# Fitting a minibinder to a Cyanovirin-N domain-containing protein from Diaporthe

A phenylalanine projects from the greasy N-terminal helix of this target, a Cyanovirin-N domain-containing protein from Diaporthe, and the two middle helices of a 76-residue, four-helix minibinder close around it.

Target sequence: MSNLIFFLLLFSLAAANLGSYQNFTFSCESIYSFGEEHRNISAVCRRDAVVSHLDLNDCIGNVQGQLVCSNQNYLNTCWDCNFTQLAIHEPAWLECNCDTNDGIDMRVAKNLNDCVGNDDGQLRC

Starting binder: DSKIFEGLDPGSPEARERMIKVIKSDAFVEFMQNALREELGMEASRDQVIETLGMLYDAQPAETLDALAEALEELQ

Predicted structure:
Amino acid sequence: MSNLIFFLLLFSLAAANLGSYQNFTFSCESIYSFGEEHRNISAVCRRDAVVSHLDLNDCIGNVQGQLVCSNQNYLNTCWDCNFTQLAIHEPAWLECNCDTNDGIDMRVAKNLNDCVGNDDGQLRC
Amino acid sequence: DSKIFEGLDPGSPEARERMIKVIKSDAFVEFMQNALREELGMEASRDQVIETLGMLYDAQPAETLDALAEALEELQ
Repeated sequence: MSNLIFFLLLFSLAAANLGSYQNFTFSCESIYSFGEEHRNISAVCRRDAVVSHLDLNDCIGNVQGQLVCSNQNYLNTCWDCNFTQLAIHEPAWLECNCDTNDGIDMRVAKNLNDCVGNDDGQLRC
Repeated sequence: DSKIFEGLDPGSPEARERMIKVIKSDAFVEFMQNALREELGMEASRDQVIETLGMLYDAQPAETLDALAEALEELQ
């Protein structure tokens, strides 16, 4: 089996295992945050320049002071949030102070490529 | 071109930038789409090609760059 065919099989296996939306910064550009606590993200994910928005409060929750994908309502217990992306196509990061169950707060961060994907031009989580 | 990653640390910012230029190029995406269709009967969108290769690169940078270089040679 040629190295190309092996690579295509590896690709197909990886693609089939993407059960959740992930890795949006590889295919999306013009990424920025807006709104209260930087909760909304905006991106252009298709070549026709159609803008897509996503409310991260629908995507991320706070579990014991950790930001967790496939969850929701992190803003109920997190505050002073910041959004950063150092360069085009690099990971985008959400960083917040978040409460723990023990009444202590922590400064935590999440790589948004773990939580957000591009579904044919639409940001999804 | 099989030499596009030569001399680069696979995990370096420079290697990442070059990898991204390759996987977003129209010629390479079309090549991958055609190869997947012909060899595996798989249809993949442009976004699926880019995001899946990005994931493979994050997981195994050196191996992914080697495979990209070999695929670029097949493109020619």

That residue is Phe11, with Phe7 and Leu8 nearby. The starting binder also reaches a more polar part of the target, where Phe26 lies among Ser27, Glu29, His89 and Asn118. All structures and outcomes here come from a structural model and are plausible but untested predictions. Each round changes the best binder so far, called the reference, and is compared with it.

## Round 1: Leu36Tyr + Leu40Ile + Glu70Gln

With these three changes, computed binding goes down. The binder shifts: position 36 leaves target Leu8 and Phe11 for Leu13, position 40 moves to Leu10, and position 70 loses its hydrogen bond to Asn3. Poorer coverage of Phe11 may contribute, but no single change can be blamed.

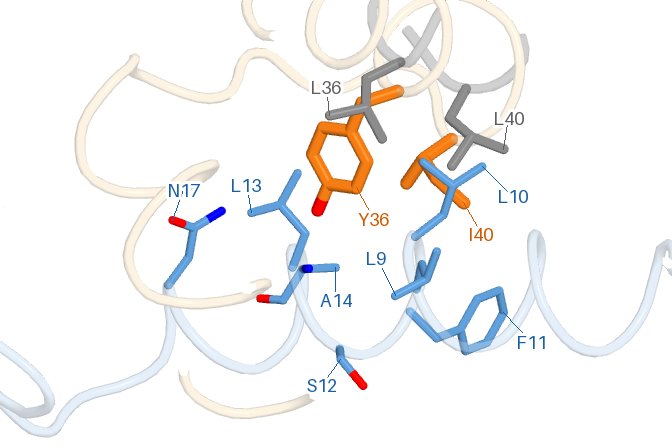
Leu36Tyr and Leu40Ile near target Leu10, Phe11 and Leu13, with old side chains gray, new ones orange and target residues blue. The close-ups each come from a single predicted structure, whose polar contacts are dashed; the text goes by what most predictions agree on, which may be fewer bonds.

## Round 2: Glu51Gln

Glu51Gln is predicted to boost binding and becomes the reference. This helix 3 position keeps its contact with target Asn23 and its hydrogen bond to Ser27, and now also bonds to the backbone of Asn118. An amide can donate hydrogen bonds as well as accept them, and carries no charge, which probably suits these neutral polar neighbors.

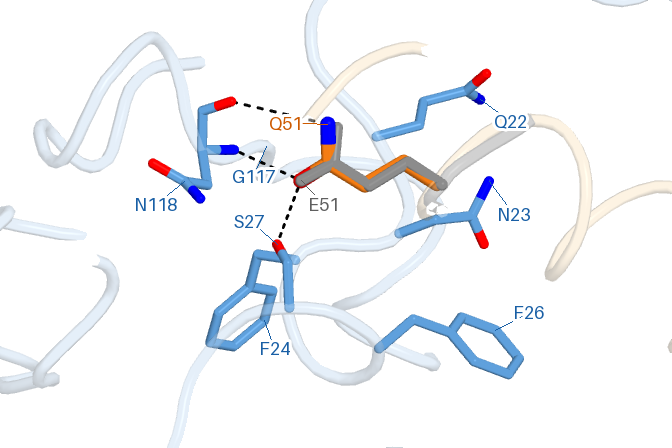
Glu51Gln among target Asn23, Ser27 and Asn118.

## Round 3: Ile50Ala + Glu74Gln

This pair ranks far worse, and the binder can no longer be placed reliably. In the reference, Ile50 rests against target Phe26 and Ser27, while Glu74 touches target Met1. Losing hydrophobic bulk beside Phe26 seems the likelier cause, although the changes are not separated.

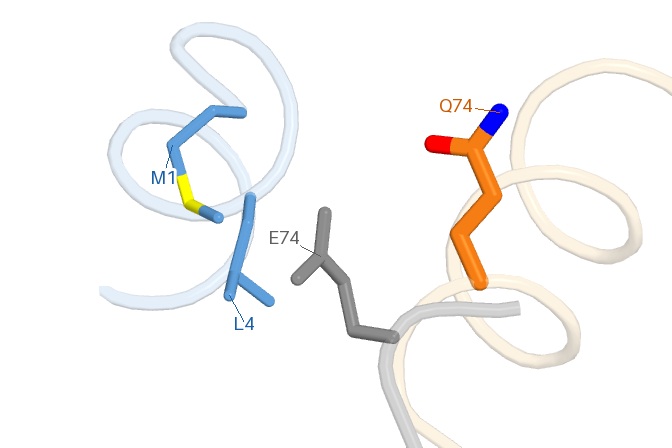
Glu74Gln near target Met1 and Leu4, with the variant laid onto the reference pose.

## Round 4: Thr52Arg

The predicted effect of Thr52Arg is negative. Threonine, on helix 3, fits against target Phe11, Ala14 and Ala15. Arginine reaches farther, hydrogen bonding to Gln22 and the backbone of Asn17 and Ser20, but binder Met32 and Val49 lose hold of Phe11. The new bonds apparently do not repay the disturbed packing.

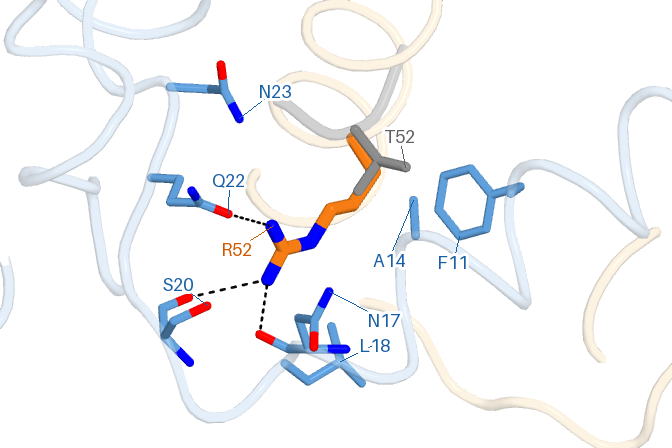
Thr52Arg beside target Phe11, Asn17, Ser20 and Gln22.

## Round 5: Arg16Gln + Lys24Glu + Gln51Glu + Thr52Ala

Computed binding falls sharply with these four changes, leaving no dependable arrangement. Binder Arg16 and Lys24 had formed salt bridges with target Glu90 and Glu29. Removing one positive charge and reversing the other plausibly hurts, but the variant also gives up the amide at 51 and trims position 52.

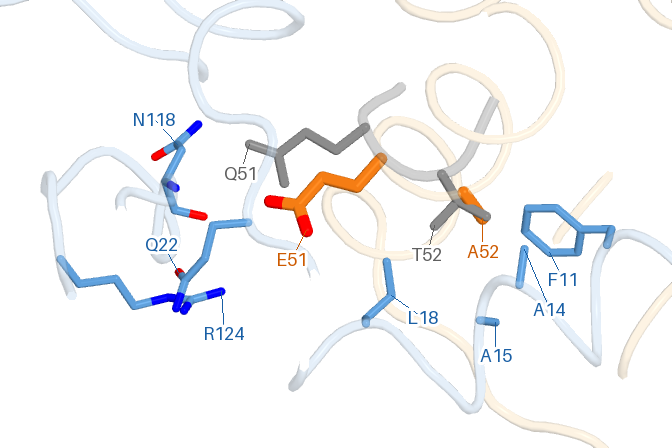
Gln51Glu and Thr52Ala with target Phe11, Ala14, Ala15 and Asn118.

## Round 6: Ile20Val + Leu36Phe + Leu53Val

The trio is computed to be favorable and is carried forward. In a shifted pose, Phe36 on helix 2 lies across target Leu10, Phe11 and Ala14. Val53 trades target Phe7 and Phe11 for Leu10, and Val20 keeps target His89 but leaves Phe26. A broad ring may cover the target helix better than leucine, though this round cannot assign credit.

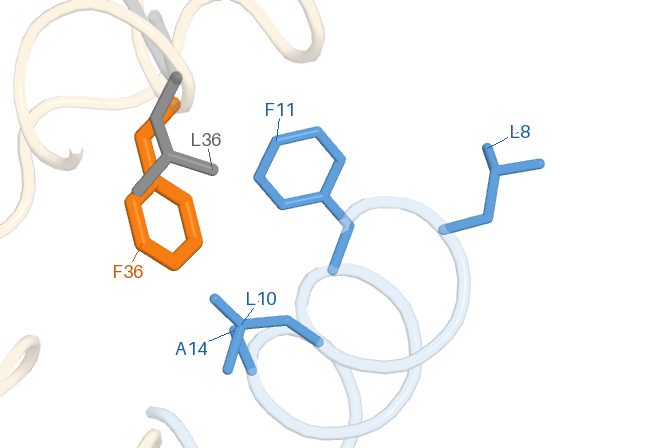
Leu36Phe against target Leu8, Leu10, Phe11 and Ala14.

## Round 7: Leu40Gln + Asp58Glu

Together these changes rank better and give a new reference. Position 40 moves from target Phe11 to Ser12 and Ala16, a less greasy spot that may suit glutamine. Glu58 touches target Phe26, as aspartate did. The binder also resettles, restoring the contacts of its Phe31 and Met32 with target Leu4 and Leu8, so the benefit could be indirect.

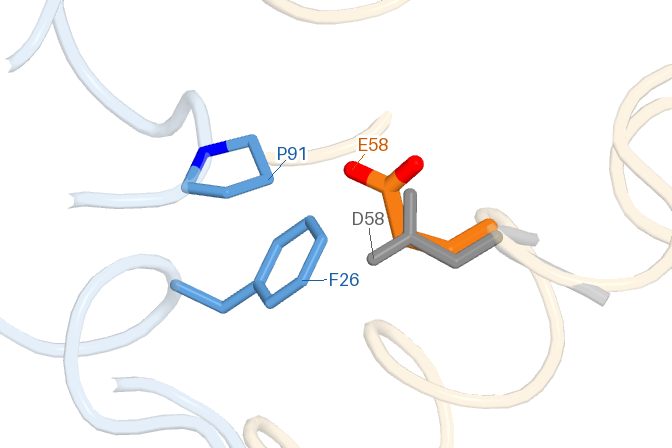
Asp58Glu near target Phe26 and Pro91.

## Round 8: Thr52Ile + Asp66Asn + Glu70Ile + Ala71Leu

This set is predicted to diminish binding greatly. On helix 4, Ile70 cannot make the hydrogen bonds that glutamate offered target Asn3 and the Leu4 backbone. The binder slides, with Ile52 leaving target Phe11 and Ala15 for Leu18, and Leu71 meeting target Phe7. Both the lost anchor and the added bulk could be responsible.

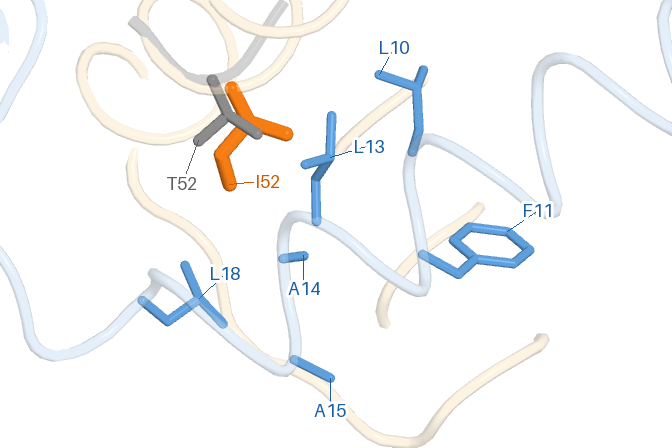
Thr52Ile with target Phe11, Ala14, Ala15 and Leu18.

## Round 9: Asp26Gln + Arg46Gln + Asp47Leu + Asp66Asn

Removing these four charges has a strongly negative predicted effect, and the binder's placement becomes uncertain. Binder Arg46 and Asp47 had been close to like charges, target Arg47 and Asp120. Yet Asp47 also hydrogen bonded to target Asn118 and the Asp120 backbone, and binder Asp26 formed a salt bridge with Arg47. Those losses may outweigh any relief from repulsion.

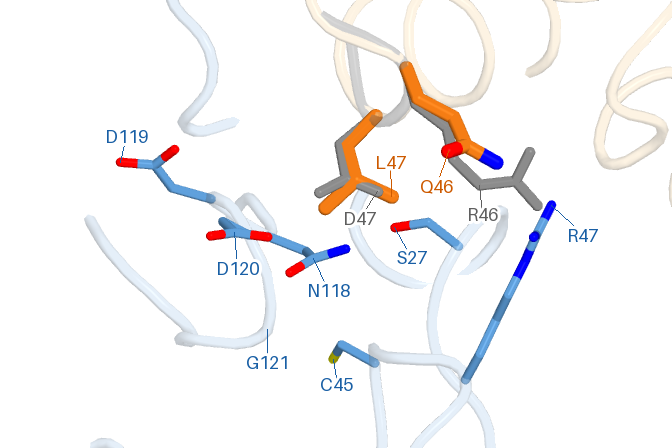
Asp47Leu and Arg46Gln near target Arg47, Asn118 and Asp120, with the variant laid onto the reference pose.

## Round 10: Gly11Lys + Thr52Val

Computed binding is essentially unchanged by this pair, so the reference stays. Lys11 sits in a binder loop without a lasting target contact. Valine, similar in shape to threonine, keeps target Phe11 and Ala15 while losing Ala14, which suggests that the hydroxyl at 52 is dispensable.

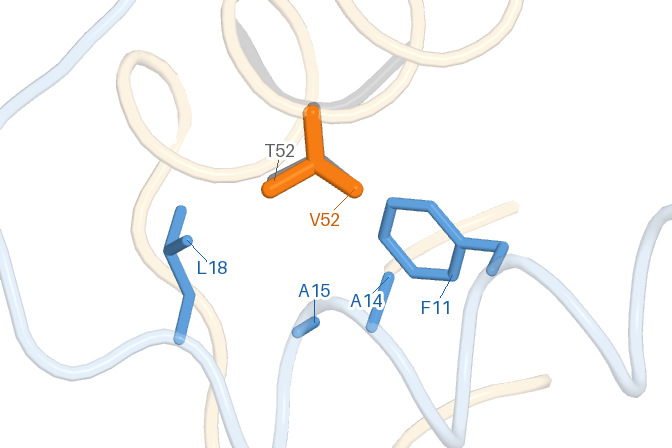
Thr52Val beside target Phe11, Ala14 and Ala15.

## Round 11: Phe36Leu + Gln51Glu

Restoring these two starting residues ranks far worse. Binder Phe36 had spanned target Phe11, Ser12, Ala15 and Ala16, whereas leucine reaches only Leu8 and Phe11. Glu51 keeps its hydrogen bonds but fits less closely against target Ser27 and Asn118. Both parts of the interface seem to suffer.

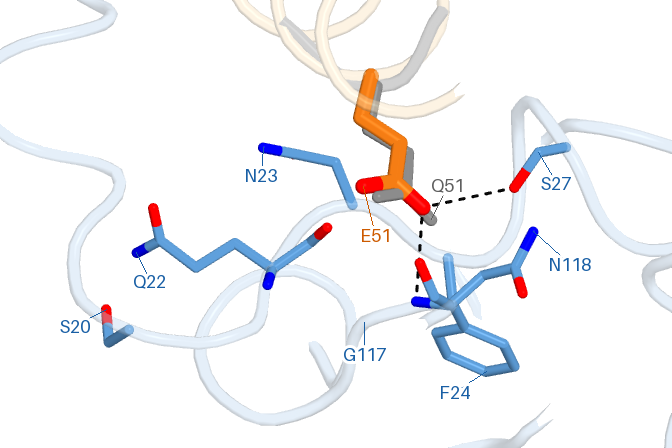
Gln51Glu among target Asn23, Ser27 and Asn118.

## Round 12: Gly11Lys + Pro13Leu + Thr52Val + Glu63Gln

Computed binding goes up with these four changes, and all enter the reference. On helix 1, Leu13 reaches target Ala87 where proline had no stable partner, and binder Glu17 gains target Ile88. Lys11 and Gln63 make no lasting contact. Since Gly11Lys + Thr52Val was neutral, the new grip on this target loop is the likeliest explanation, though Glu63Gln may contribute.

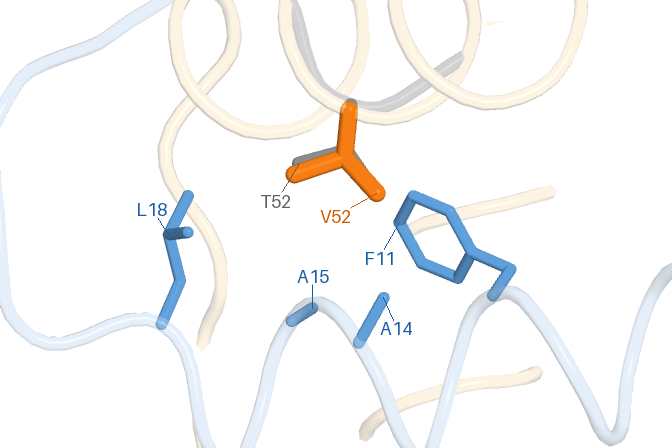
Thr52Val with target Phe11, Ala15 and Leu18.

## Round 13: Phe36Tyr + Asp47Glu + Asp66Pro

This combination is computed to be unfavorable. Tyr36 loses target Ala16, Pro66 only grazes target Asn3, and Glu47 forfeits the hydrogen bonds to target Asn118 and Asp120 while staying near the latter's charge. The longer acid may therefore keep the repulsion without its compensation. Helix 1 also loses contacts with the target loop.

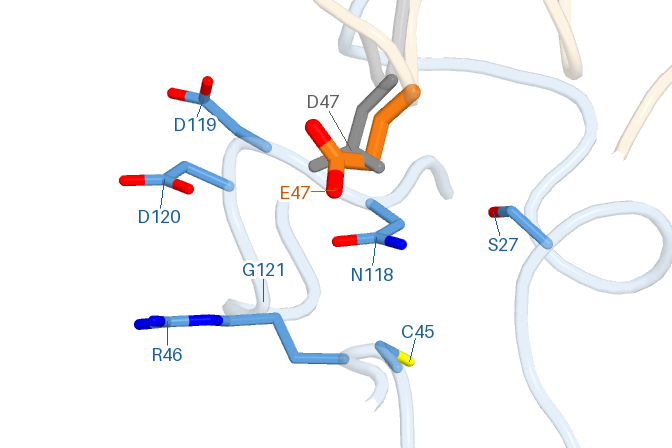
Asp47Glu near target Asn118 and Asp120.

## Round 14: Lys24Gln + Phe36Leu + Gln51Glu

The predicted effect of these three is strongly negative. Gln24 exchanges the salt bridge with target Glu29 for a hydrogen bond to the Phe26 backbone. Leu36 again retreats to target Leu8 and Phe11, and Glu51 loses its bond to target Ser27. Those two changes were already costly together, so the share due to Lys24Gln is unclear.

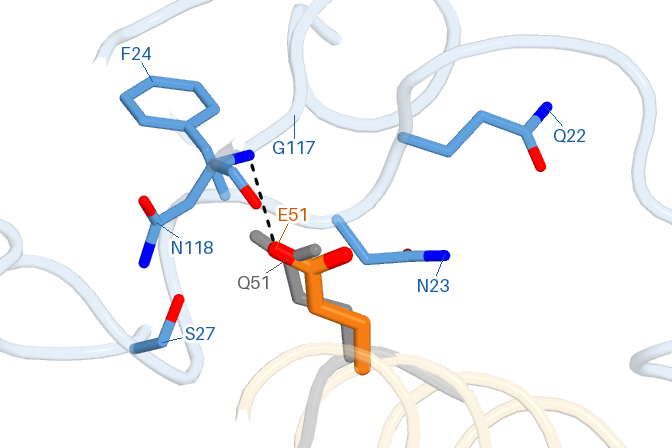
Gln51Glu beside target Asn23, Ser27 and Asn118.

## Round 15: Leu13Ile + Leu56Met

These two changes send computed binding far down, with no trustworthy model of the complex. Binder Leu13 had touched target Ala87, and Leu56 had nestled among target Phe7, Leu10 and Phe11. Leucine's shape may matter at either site, but the contacts do not explain so large a loss from such mild changes.

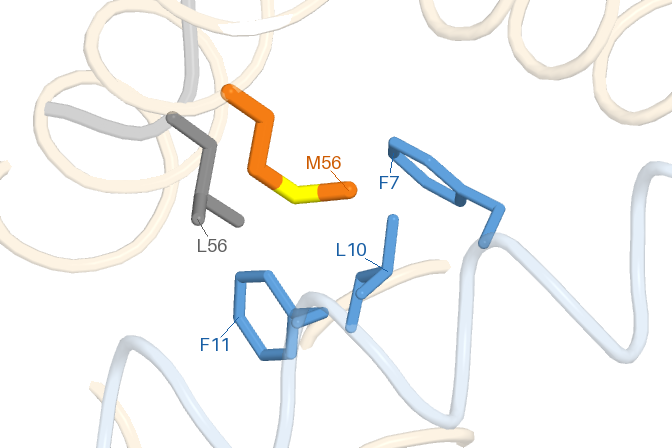
Leu56Met with target Phe7, Leu10 and Phe11.

## Round 16: Phe36Asp + Asp66Gln

The pair is computed to be highly unfavorable. Asp36 hydrogen bonds to target Ser12 and still touches Phe11, but abandons Ala15 and Ala16. Gln66 stays against target Asn3, so the probable cause is a small, charged side chain on a largely nonpolar surface.

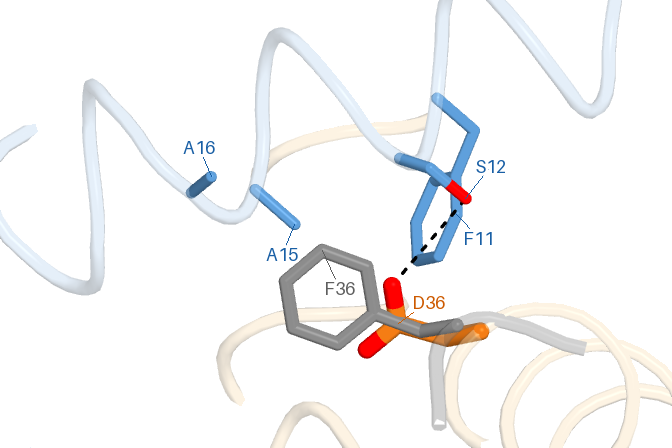
Phe36Asp against target Phe11, Ser12, Ala15 and Ala16.

## Round 17: Val52His + Ala67Glu + Ala71Ile

With these three larger residues, the design ranks much worse. His52 bonds to the backbone of target Leu10 but leaves Phe11 and Ala15. Glu67 moves from target Asn3 and Phe7 to Phe6, and Ile71 loses target Leu4. These closely fitted positions may lack room for the extra bulk.

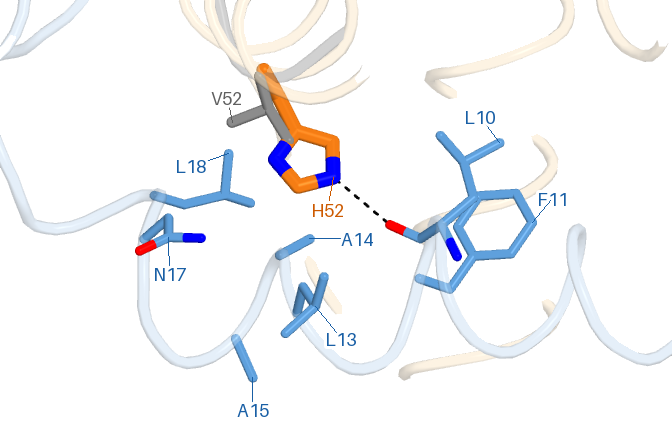
Val52His near target Leu10, Phe11, Ala14 and Ala15.

## Round 18: Glu17Pro + Ala35Tyr + Tyr57Arg

These changes are predicted to diminish binding severely, and no reliable placement emerges. The original residues had touched target Ile88, Leu8 and Phe26, respectively. Proline could distort helix 1, tyrosine could crowd Leu8, and arginine removes an aromatic partner of Phe26, but their effects cannot be separated.

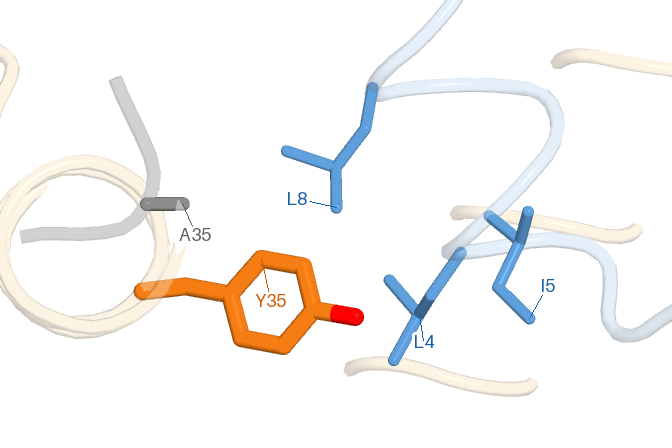
Ala35Tyr beside target Leu4, Ile5 and Leu8.

## Round 19: Phe36Leu

On its own, Phe36Leu ranks worse. Leucine keeps target Phe11 and gains Leu8 but gives up Ser12, Ala15 and Ala16, which points to the value of the ring's broad coverage. The loss is smaller than in rounds 11 and 14, consistent with an added cost from Gln51Glu there.

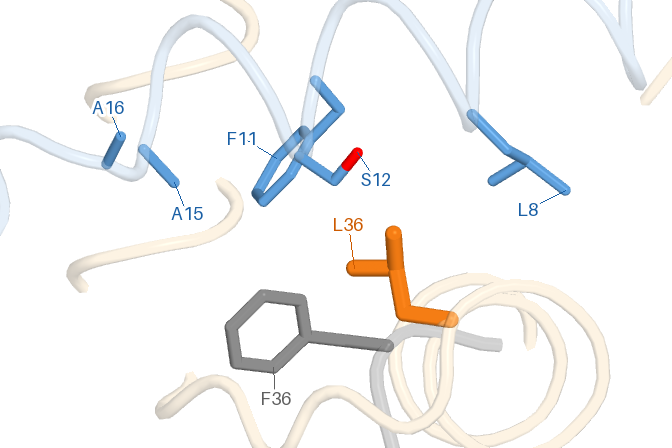
Phe36Leu with target Leu8, Phe11, Ser12, Ala15 and Ala16.

## The resulting design

The best design overall is that of round 12, which ranks far better than the start and has a confidently predicted interface. It carries Gly11Lys + Pro13Leu + Ile20Val + Leu36Phe + Leu40Gln + Glu51Gln + Thr52Val + Leu53Val + Asp58Glu + Glu63Gln.

Final binder: DSKIFEGLDPKSLEARERMVKVIKSDAFVEFMQNAFREEQGMEASRDQVIQVVGMLYEAQPAQTLDALAEALEELQ

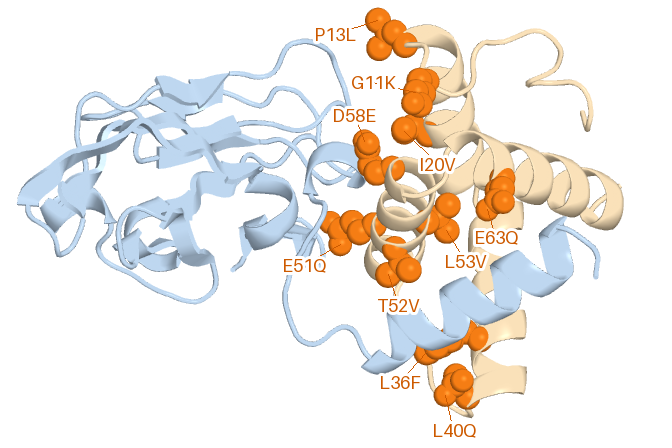
The whole final complex, with the target pale blue, the binder pale orange and side chains that differ from the start as orange spheres.

## What this target wants from a binder

Along the target's N-terminal helix, the predictions favor a close hydrophobic fit around Phe7, Leu8 and Phe11, supplied by binder Met32, Phe36, Val49, Val53 and Leu56. Position 36 does best with phenylalanine, and position 52 with a compact threonine or valine. In the polar region, they favor neutral glutamine at 51, linking target Ser27 and Asn118. Single changes support Phe over Leu at 36, Gln over Glu at 51 and Thr over Arg at 52.

Combined changes suggest further, less certain preferences: binder Ile50 and Tyr57 against target Phe26, Leu13 against target Ala87, and positive residues at 16 and 24 near the target's glutamates. They also support keeping the hydrogen bonds of binder Asp47 and Glu70.

The predictions discourage bulk at binder position 52, and possibly at 35, 67 and 71, as well as acids at 36 and 51. They also caution against gaining a hydrogen bond at the expense of packing around Phe11, or removing a charge without checking which bonds it supports.